The site on this target, a DUF4160 domain-containing protein from Selenomonas, posed a mixed chemical problem: a helical face of greasy side chains, with lysines and an arginine at one end and glutamates at the other. A binder had to cover the grease while accommodating both charges. Every structure and binding outcome here was computed, and none was measured.

Target sequence: MPIISMFYGIKVYIYDERDGKHNKPHLHAYYADDEIVLDLEGNVMEGSLPRKKQALLIAWTMLHEEELKANYDLMLDGQLPFRIEPLK

Starting minibinder: MASESDKEEAKEFLSNLRSEAESLESGPEDEEFVSFFKEVLAAVIAAIDEDDEEGFEEFKEEAEEEYAGFPPTEKLDKLYAAALIVGLAMLQ

The binder met the site mainly with its first and fourth helices. Each design was built on, and compared with, the best one so far, called the template. All changes were made in the binder.

The first design combined S19Y and K78Y. Ser19 had no steady contact, while Lys78 lay against the target's Met62 and formed a salt bridge with Glu65. What followed for predicted binding was a large impairment. The binder could not be placed reliably, perhaps because tyrosine cannot supply lysine's charge.

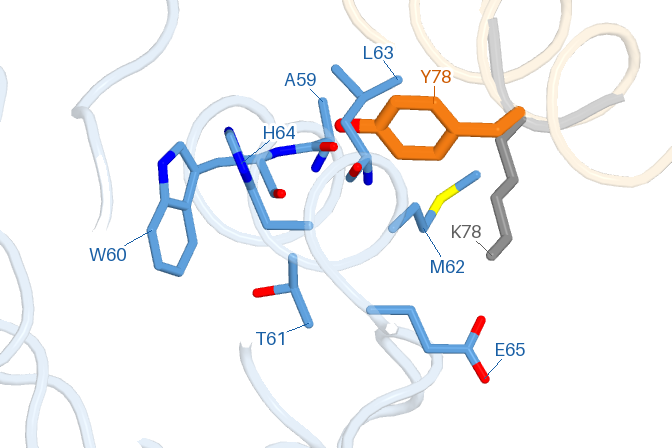
K78Y overlaid on the template's pose near Met62, Leu63 and Glu65, with the old side chain gray, the new one orange and target residues blue. These views use one predicted model apiece and draw its polar contacts as dashes; the description keeps to bonds found in a majority of the models.

D6E and A82L altered an aspartate touching the target's Lys52 and an alanine nestled against its Ala59 and Leu63. Binding was likely far worse than the template's. No dependable pose emerged, and leucine may have been too large for the alanine's space.

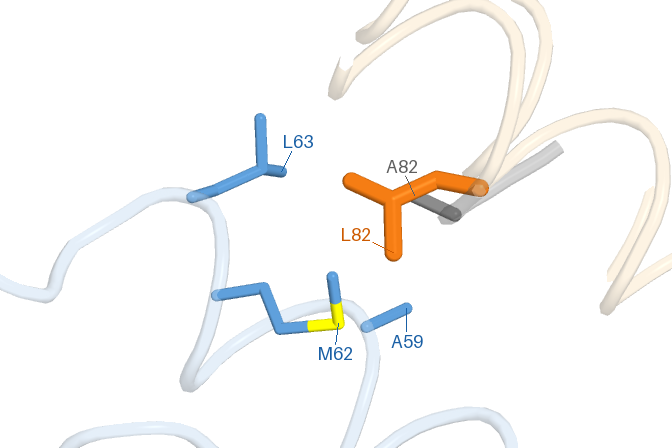
A82L with the target's Ala59, Met62 and Leu63.

Next came E9L and E12Y. Glu9 rested on the target's Tyr8 and paired with Lys53, while Glu12 only grazed Tyr8. The prediction was a steep regression, with the binder's position uncertain. Removing two acids near a lysine-rich edge plausibly cost electrostatic attraction.

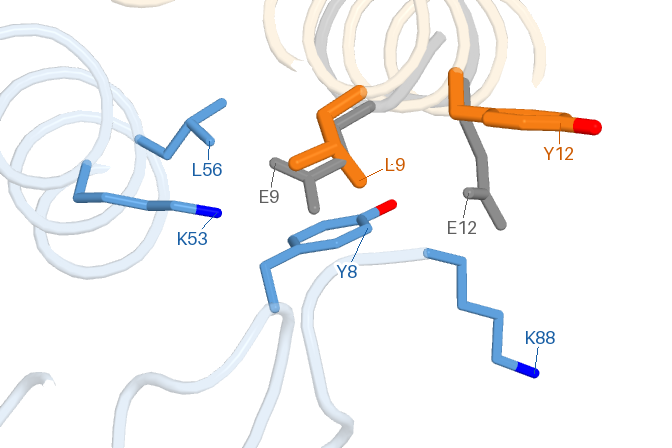
E9L and E12Y with the target's Tyr8, Lys53, Leu56 and Lys88.

S19D and E74H changed the noncontacting serine and a glutamate close to the target's like-charged Glu65 and Glu66. This design was predicted to underperform the template. Neither new residue held a contact, Asn16 stopped packing on the target's Leu87, and Lys78 on its Met62. Relieving an apparent repulsion did not pay here, for reasons the contacts left unclear.

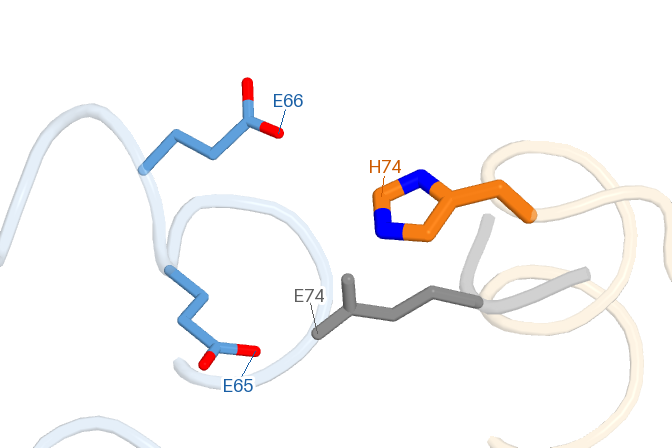
E74H with the target's Glu65 and Glu66.

K78N and L79V shortened the lysine that reached Met62 and Glu65 and a leucine touching the target's Leu63. Introducing them brought a sharp decline in expected binding. The model found no convincing arrangement, possibly because both replacements fell short of their partners.

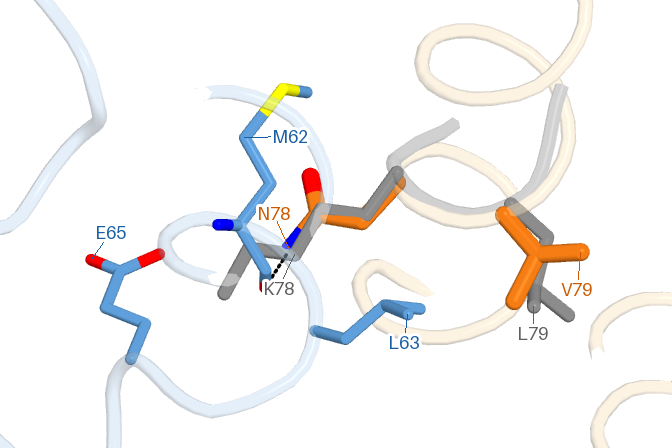
K78N and L79V with the target's Met62, Leu63 and Glu65.

E9R came with F13Q. Glu9 was the partner of Lys53, and Phe13 spread across the target's Leu56, Ala59, Leu63 and Leu87. Predicted affinity worsened greatly, and the docking became unreliable. Either a positive charge facing lysine or a polar amide in the greasy patch could have been responsible.

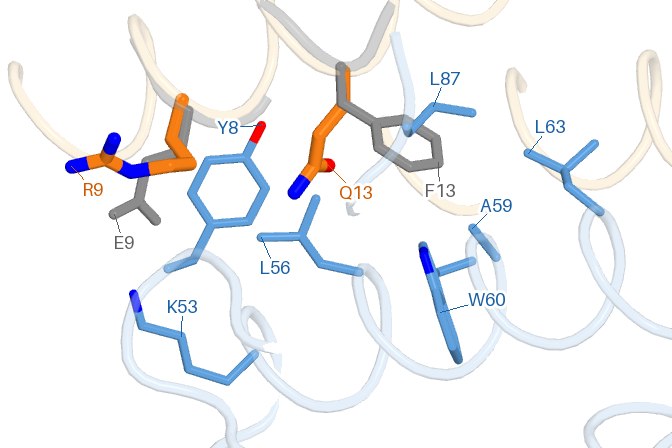
F13Q and E9R overlaid on the template's pose near the target's Tyr8, Lys53, Leu56 and Leu63.

The binder was then changed by D6Y and K78R, at the aspartate beside Lys52 and the lysine bridging to Glu65. The computed result was severe impairment, without a trustworthy pose. Arginine kept the charge, so its shape may have mattered, or the fault may have lain with Tyr6.

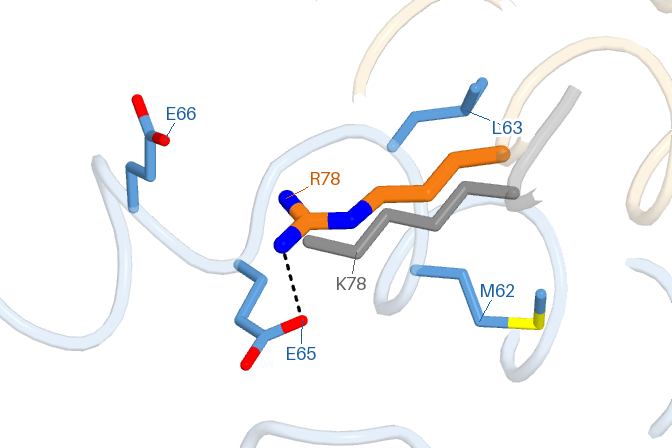
K78R with the target's Met62, Leu63, Glu65 and Glu66.

A2S and E9D altered an alanine touching the target's Lys52 and the glutamate contacting Tyr8 and Lys53. Binding was likely about equal to the template's. Asp9 kept both contacts, and Asp6 also paired with Lys53. Ser2 let go of the target, and some packing on Leu56, Leu63 and Leu87 disappeared, so gains and losses may have cancelled. The starting design remained the template.

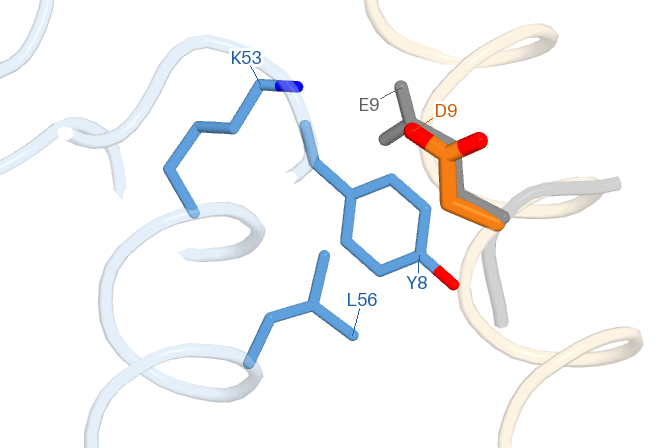
E9D with the target's Tyr8, Lys53 and Leu56.

E12D and Y80F changed the glutamate that grazed Tyr8 and a tyrosine with no lasting target contact. This was a predicted improvement, and it became the template. Asp12 packed on Tyr8 and hydrogen-bonded to it, while Phe13 gained packing and a backbone hydrogen bond with the same residue. The shorter acid seemed to fit this edge better, although Phe80, still out of contact, could have helped indirectly.

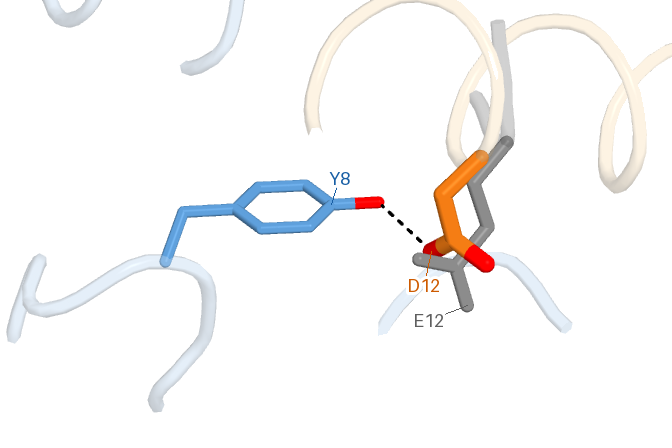
E12D with the target's Tyr8.

E9A and A81I replaced the acid paired with Lys53 and an alanine that brushed the target's Met62. In the prediction, the pair fell far behind the template, and no clear pose was found. The missing salt bridge and crowding by isoleucine were both plausible causes.

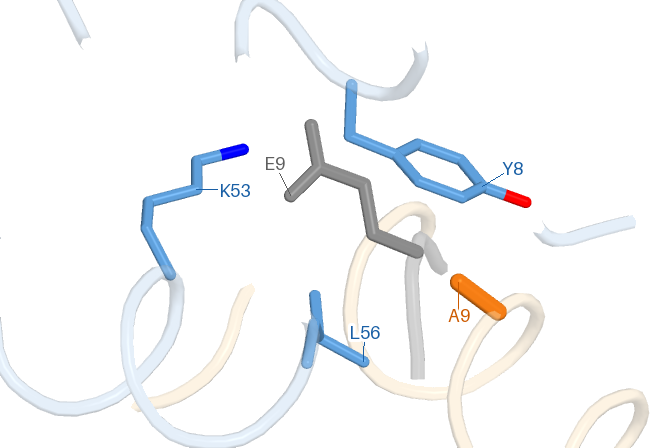
E9A with the target's Tyr8, Lys53 and Leu56.

A89M and M90I lay at the end of the fourth helix, where Ala89 made a backbone hydrogen bond with the target's Arg51 and Met90 leaned on Lys52. They produced a large decline in modelled binding and left the placement in doubt. Extra bulk at 89 or branching near the backbone at 90 may have disturbed a close approach.

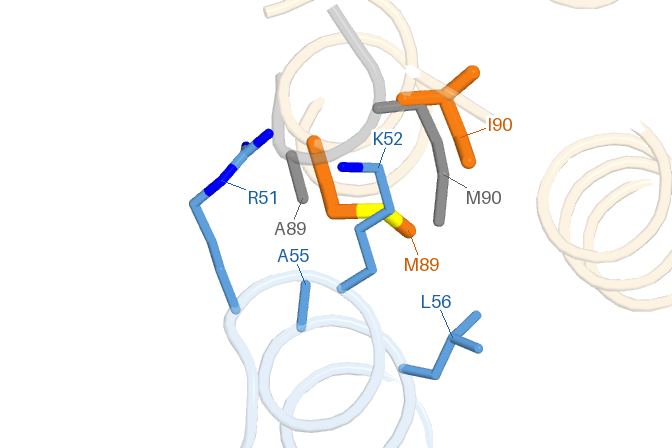
A89M and M90I with the target's Arg51, Lys52, Ala55 and Leu56.

N16G and A89G both introduced glycine. Asn16 had, in the starting design, touched the target's Leu87 and Lys88 and hydrogen-bonded to the Leu87 backbone, while Ala89 bonded to Arg51. Predicted affinity improved, and both changes were carried forward. Gly16 only skimmed Leu87, Gly89 kept the backbone bond, and Phe13 regained packing on Leu63. Glycine usually destabilizes helices, but less bulk may have let the surfaces settle together.

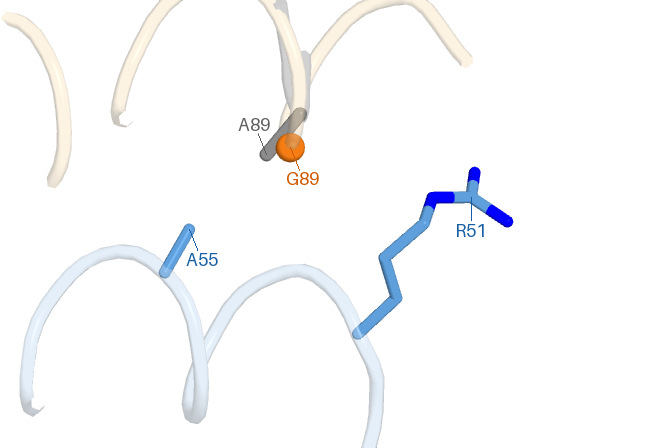
A89G with the target's Arg51 and Ala55.

A2S returned alongside E9Y, again altering the contacts with Lys52, Tyr8 and Lys53. A major impairment of binding was predicted. Ser2 was disengaged, and Tyr9 touched Tyr8 without a salt bridge. Asp6 took up Lys53, but Asp12 lost its hold on Tyr8. Since A2S had been tolerated beside Asp9, albeit on an earlier template, tyrosine was the likelier cause.

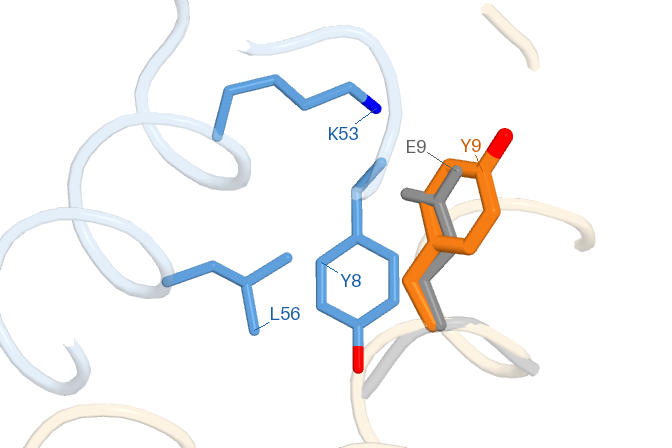
E9Y with the target's Tyr8, Lys53 and Leu56.

K78Y was paired with M90W. Met90 touched Lys52, and Lys78 now hydrogen-bonded to the backbone of Met62 as well as packing on it and pairing with Glu65. Expected binding was much poorer than the template's, and the pose was unresolved. Every design replacing Lys78 had fared badly, so tryptophan could not be judged separately.

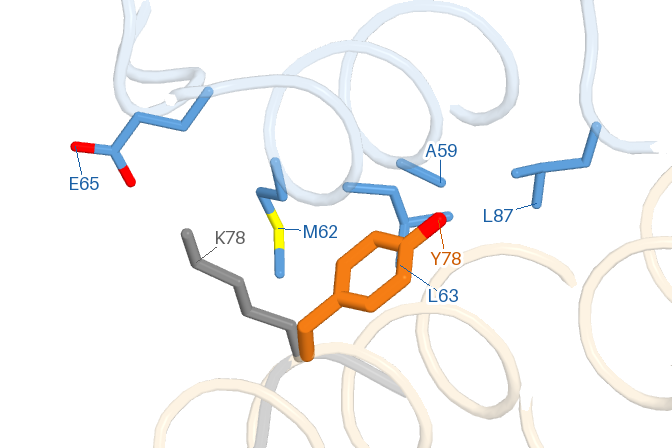
K78Y overlaid on the template's pose near the target's Met62, Leu63 and Glu65.

D12F and G16I replaced the aspartate bonded to Tyr8 and the glycine skimming Leu87. The model indicated a large regression. Phe12 packed on Tyr8 and Ile16 on Leu87, but the hydrogen bond from position 12 was gone. Greasy bulk apparently could not substitute for a compact polar fit.

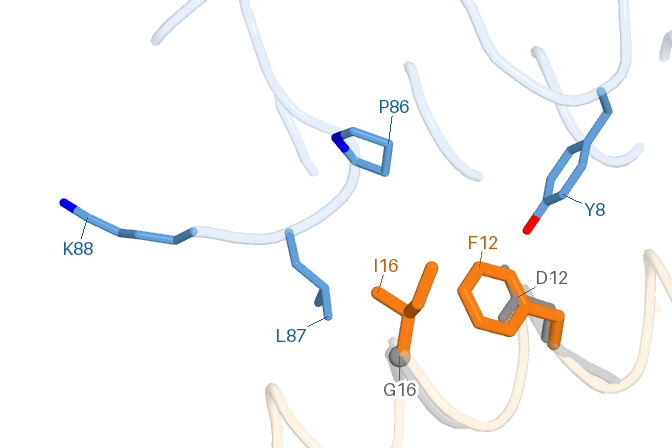
D12F and G16I with the target's Tyr8, Pro86, Leu87 and Lys88.

L88A and M90F changed a binder leucine with no steady contact and the methionine on Lys52. This design was predicted to outperform the template and replaced it. Ala88 made a backbone hydrogen bond with Arg51, and Phe90 reached Leu56 as well as Lys52. Trimming may have brought the helix closer while the ring extended the nonpolar contact, but neither change was tested alone.

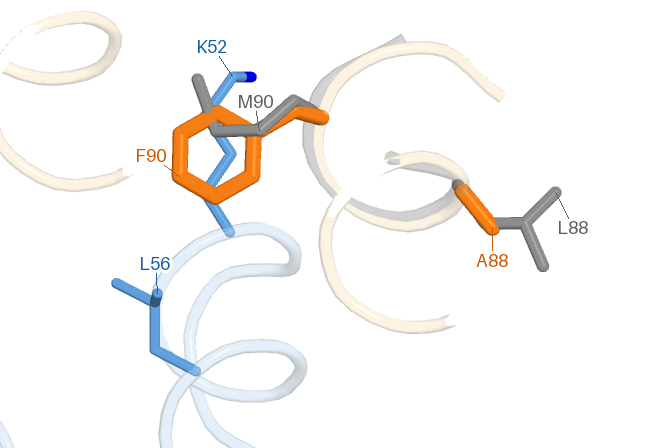
M90F and L88A with the target's Lys52 and Leu56.

F13M and A82G altered the center. Phe13 by then touched the target's Tyr8, Leu56, Ala59, Trp60 and Leu63, and Ala82 sat against Ala59 and Leu63. Predicted binding declined steeply. Met13 lost Tyr8 and Leu63, and Gly82 hardly reached Ala59 and Met62. Ala2 lost its contact with Lys52, and Asp12 its bonds to Tyr8 and the target's Lys88. New packing by Glu9 and Glu20 apparently could not offset an underfilled core.

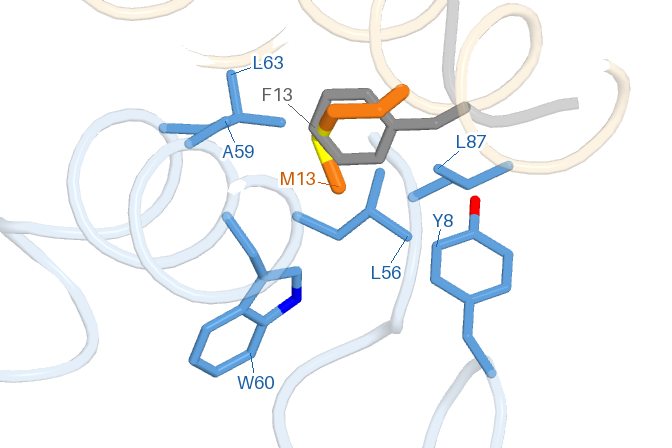
F13M with the target's Tyr8, Leu56, Ala59, Trp60 and Leu63.

I85Y and Q92D changed an isoleucine lying on the target's Ala55, Ile58 and Met62 and the terminal glutamine, which had a backbone hydrogen bond with Arg51. Computed affinity worsened greatly. Tyr85 kept the same neighbors, but Asp92 merely touched Arg51. Leu17 gained contact with Leu87, while Asp12 lost its salt bridge to Lys88. The lost polar bonds may have contributed, though the contacts did not fully explain so large a fall.

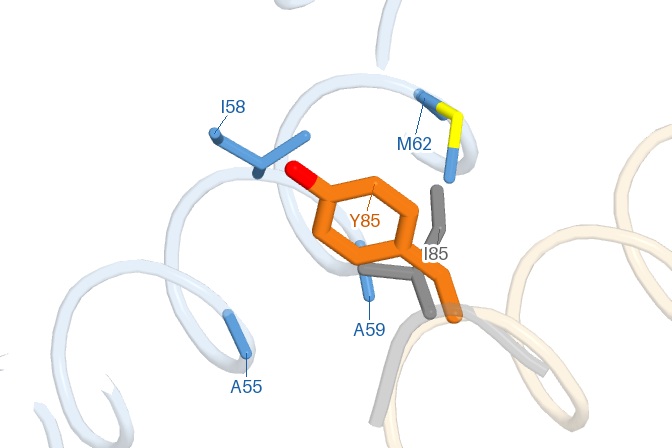
I85Y with the target's Ala55, Ile58, Ala59 and Met62.

The best design overall carried E12D, Y80F, N16G, A89G, L88A and M90F. It was predicted to bind far better than the start, with a confidently modelled interface.

Final sequence: MASESDKEEAKDFLSGLRSEAESLESGPEDEEFVSFFKEVLAAVIAAIDEDDEEGFEEFKEEAEEEYAGFPPTEKLDKLFAAALIVGAGFLQ

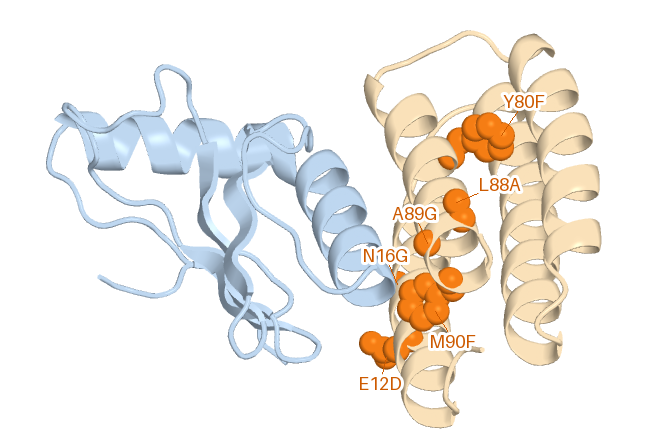
The final complex, with the target pale blue, the binder pale orange and side chains differing from the start as orange spheres.

Because the changes came in pairs, the preferences at single positions remained inferences. At the center, the predictions favored Phe13 across the target's Leu56, Ala59, Trp60 and Leu63, supported by alanine at binder position 82 and the nonpolar Ile85 and Val86. At the edges, they favored an acid at 9 for Lys53, aspartate at 12 for Tyr8 and Lys88, and lysine at 78 for Met62 and Glu65. They also favored small residues at 16, 88 and 89, the latter two bonding through the backbone to Arg51, and phenylalanine at 90 over Lys52 and Leu56. They argued against removing the paired charges, replacing the central aromatic ring, or adding bulk where the two proteins already lay close.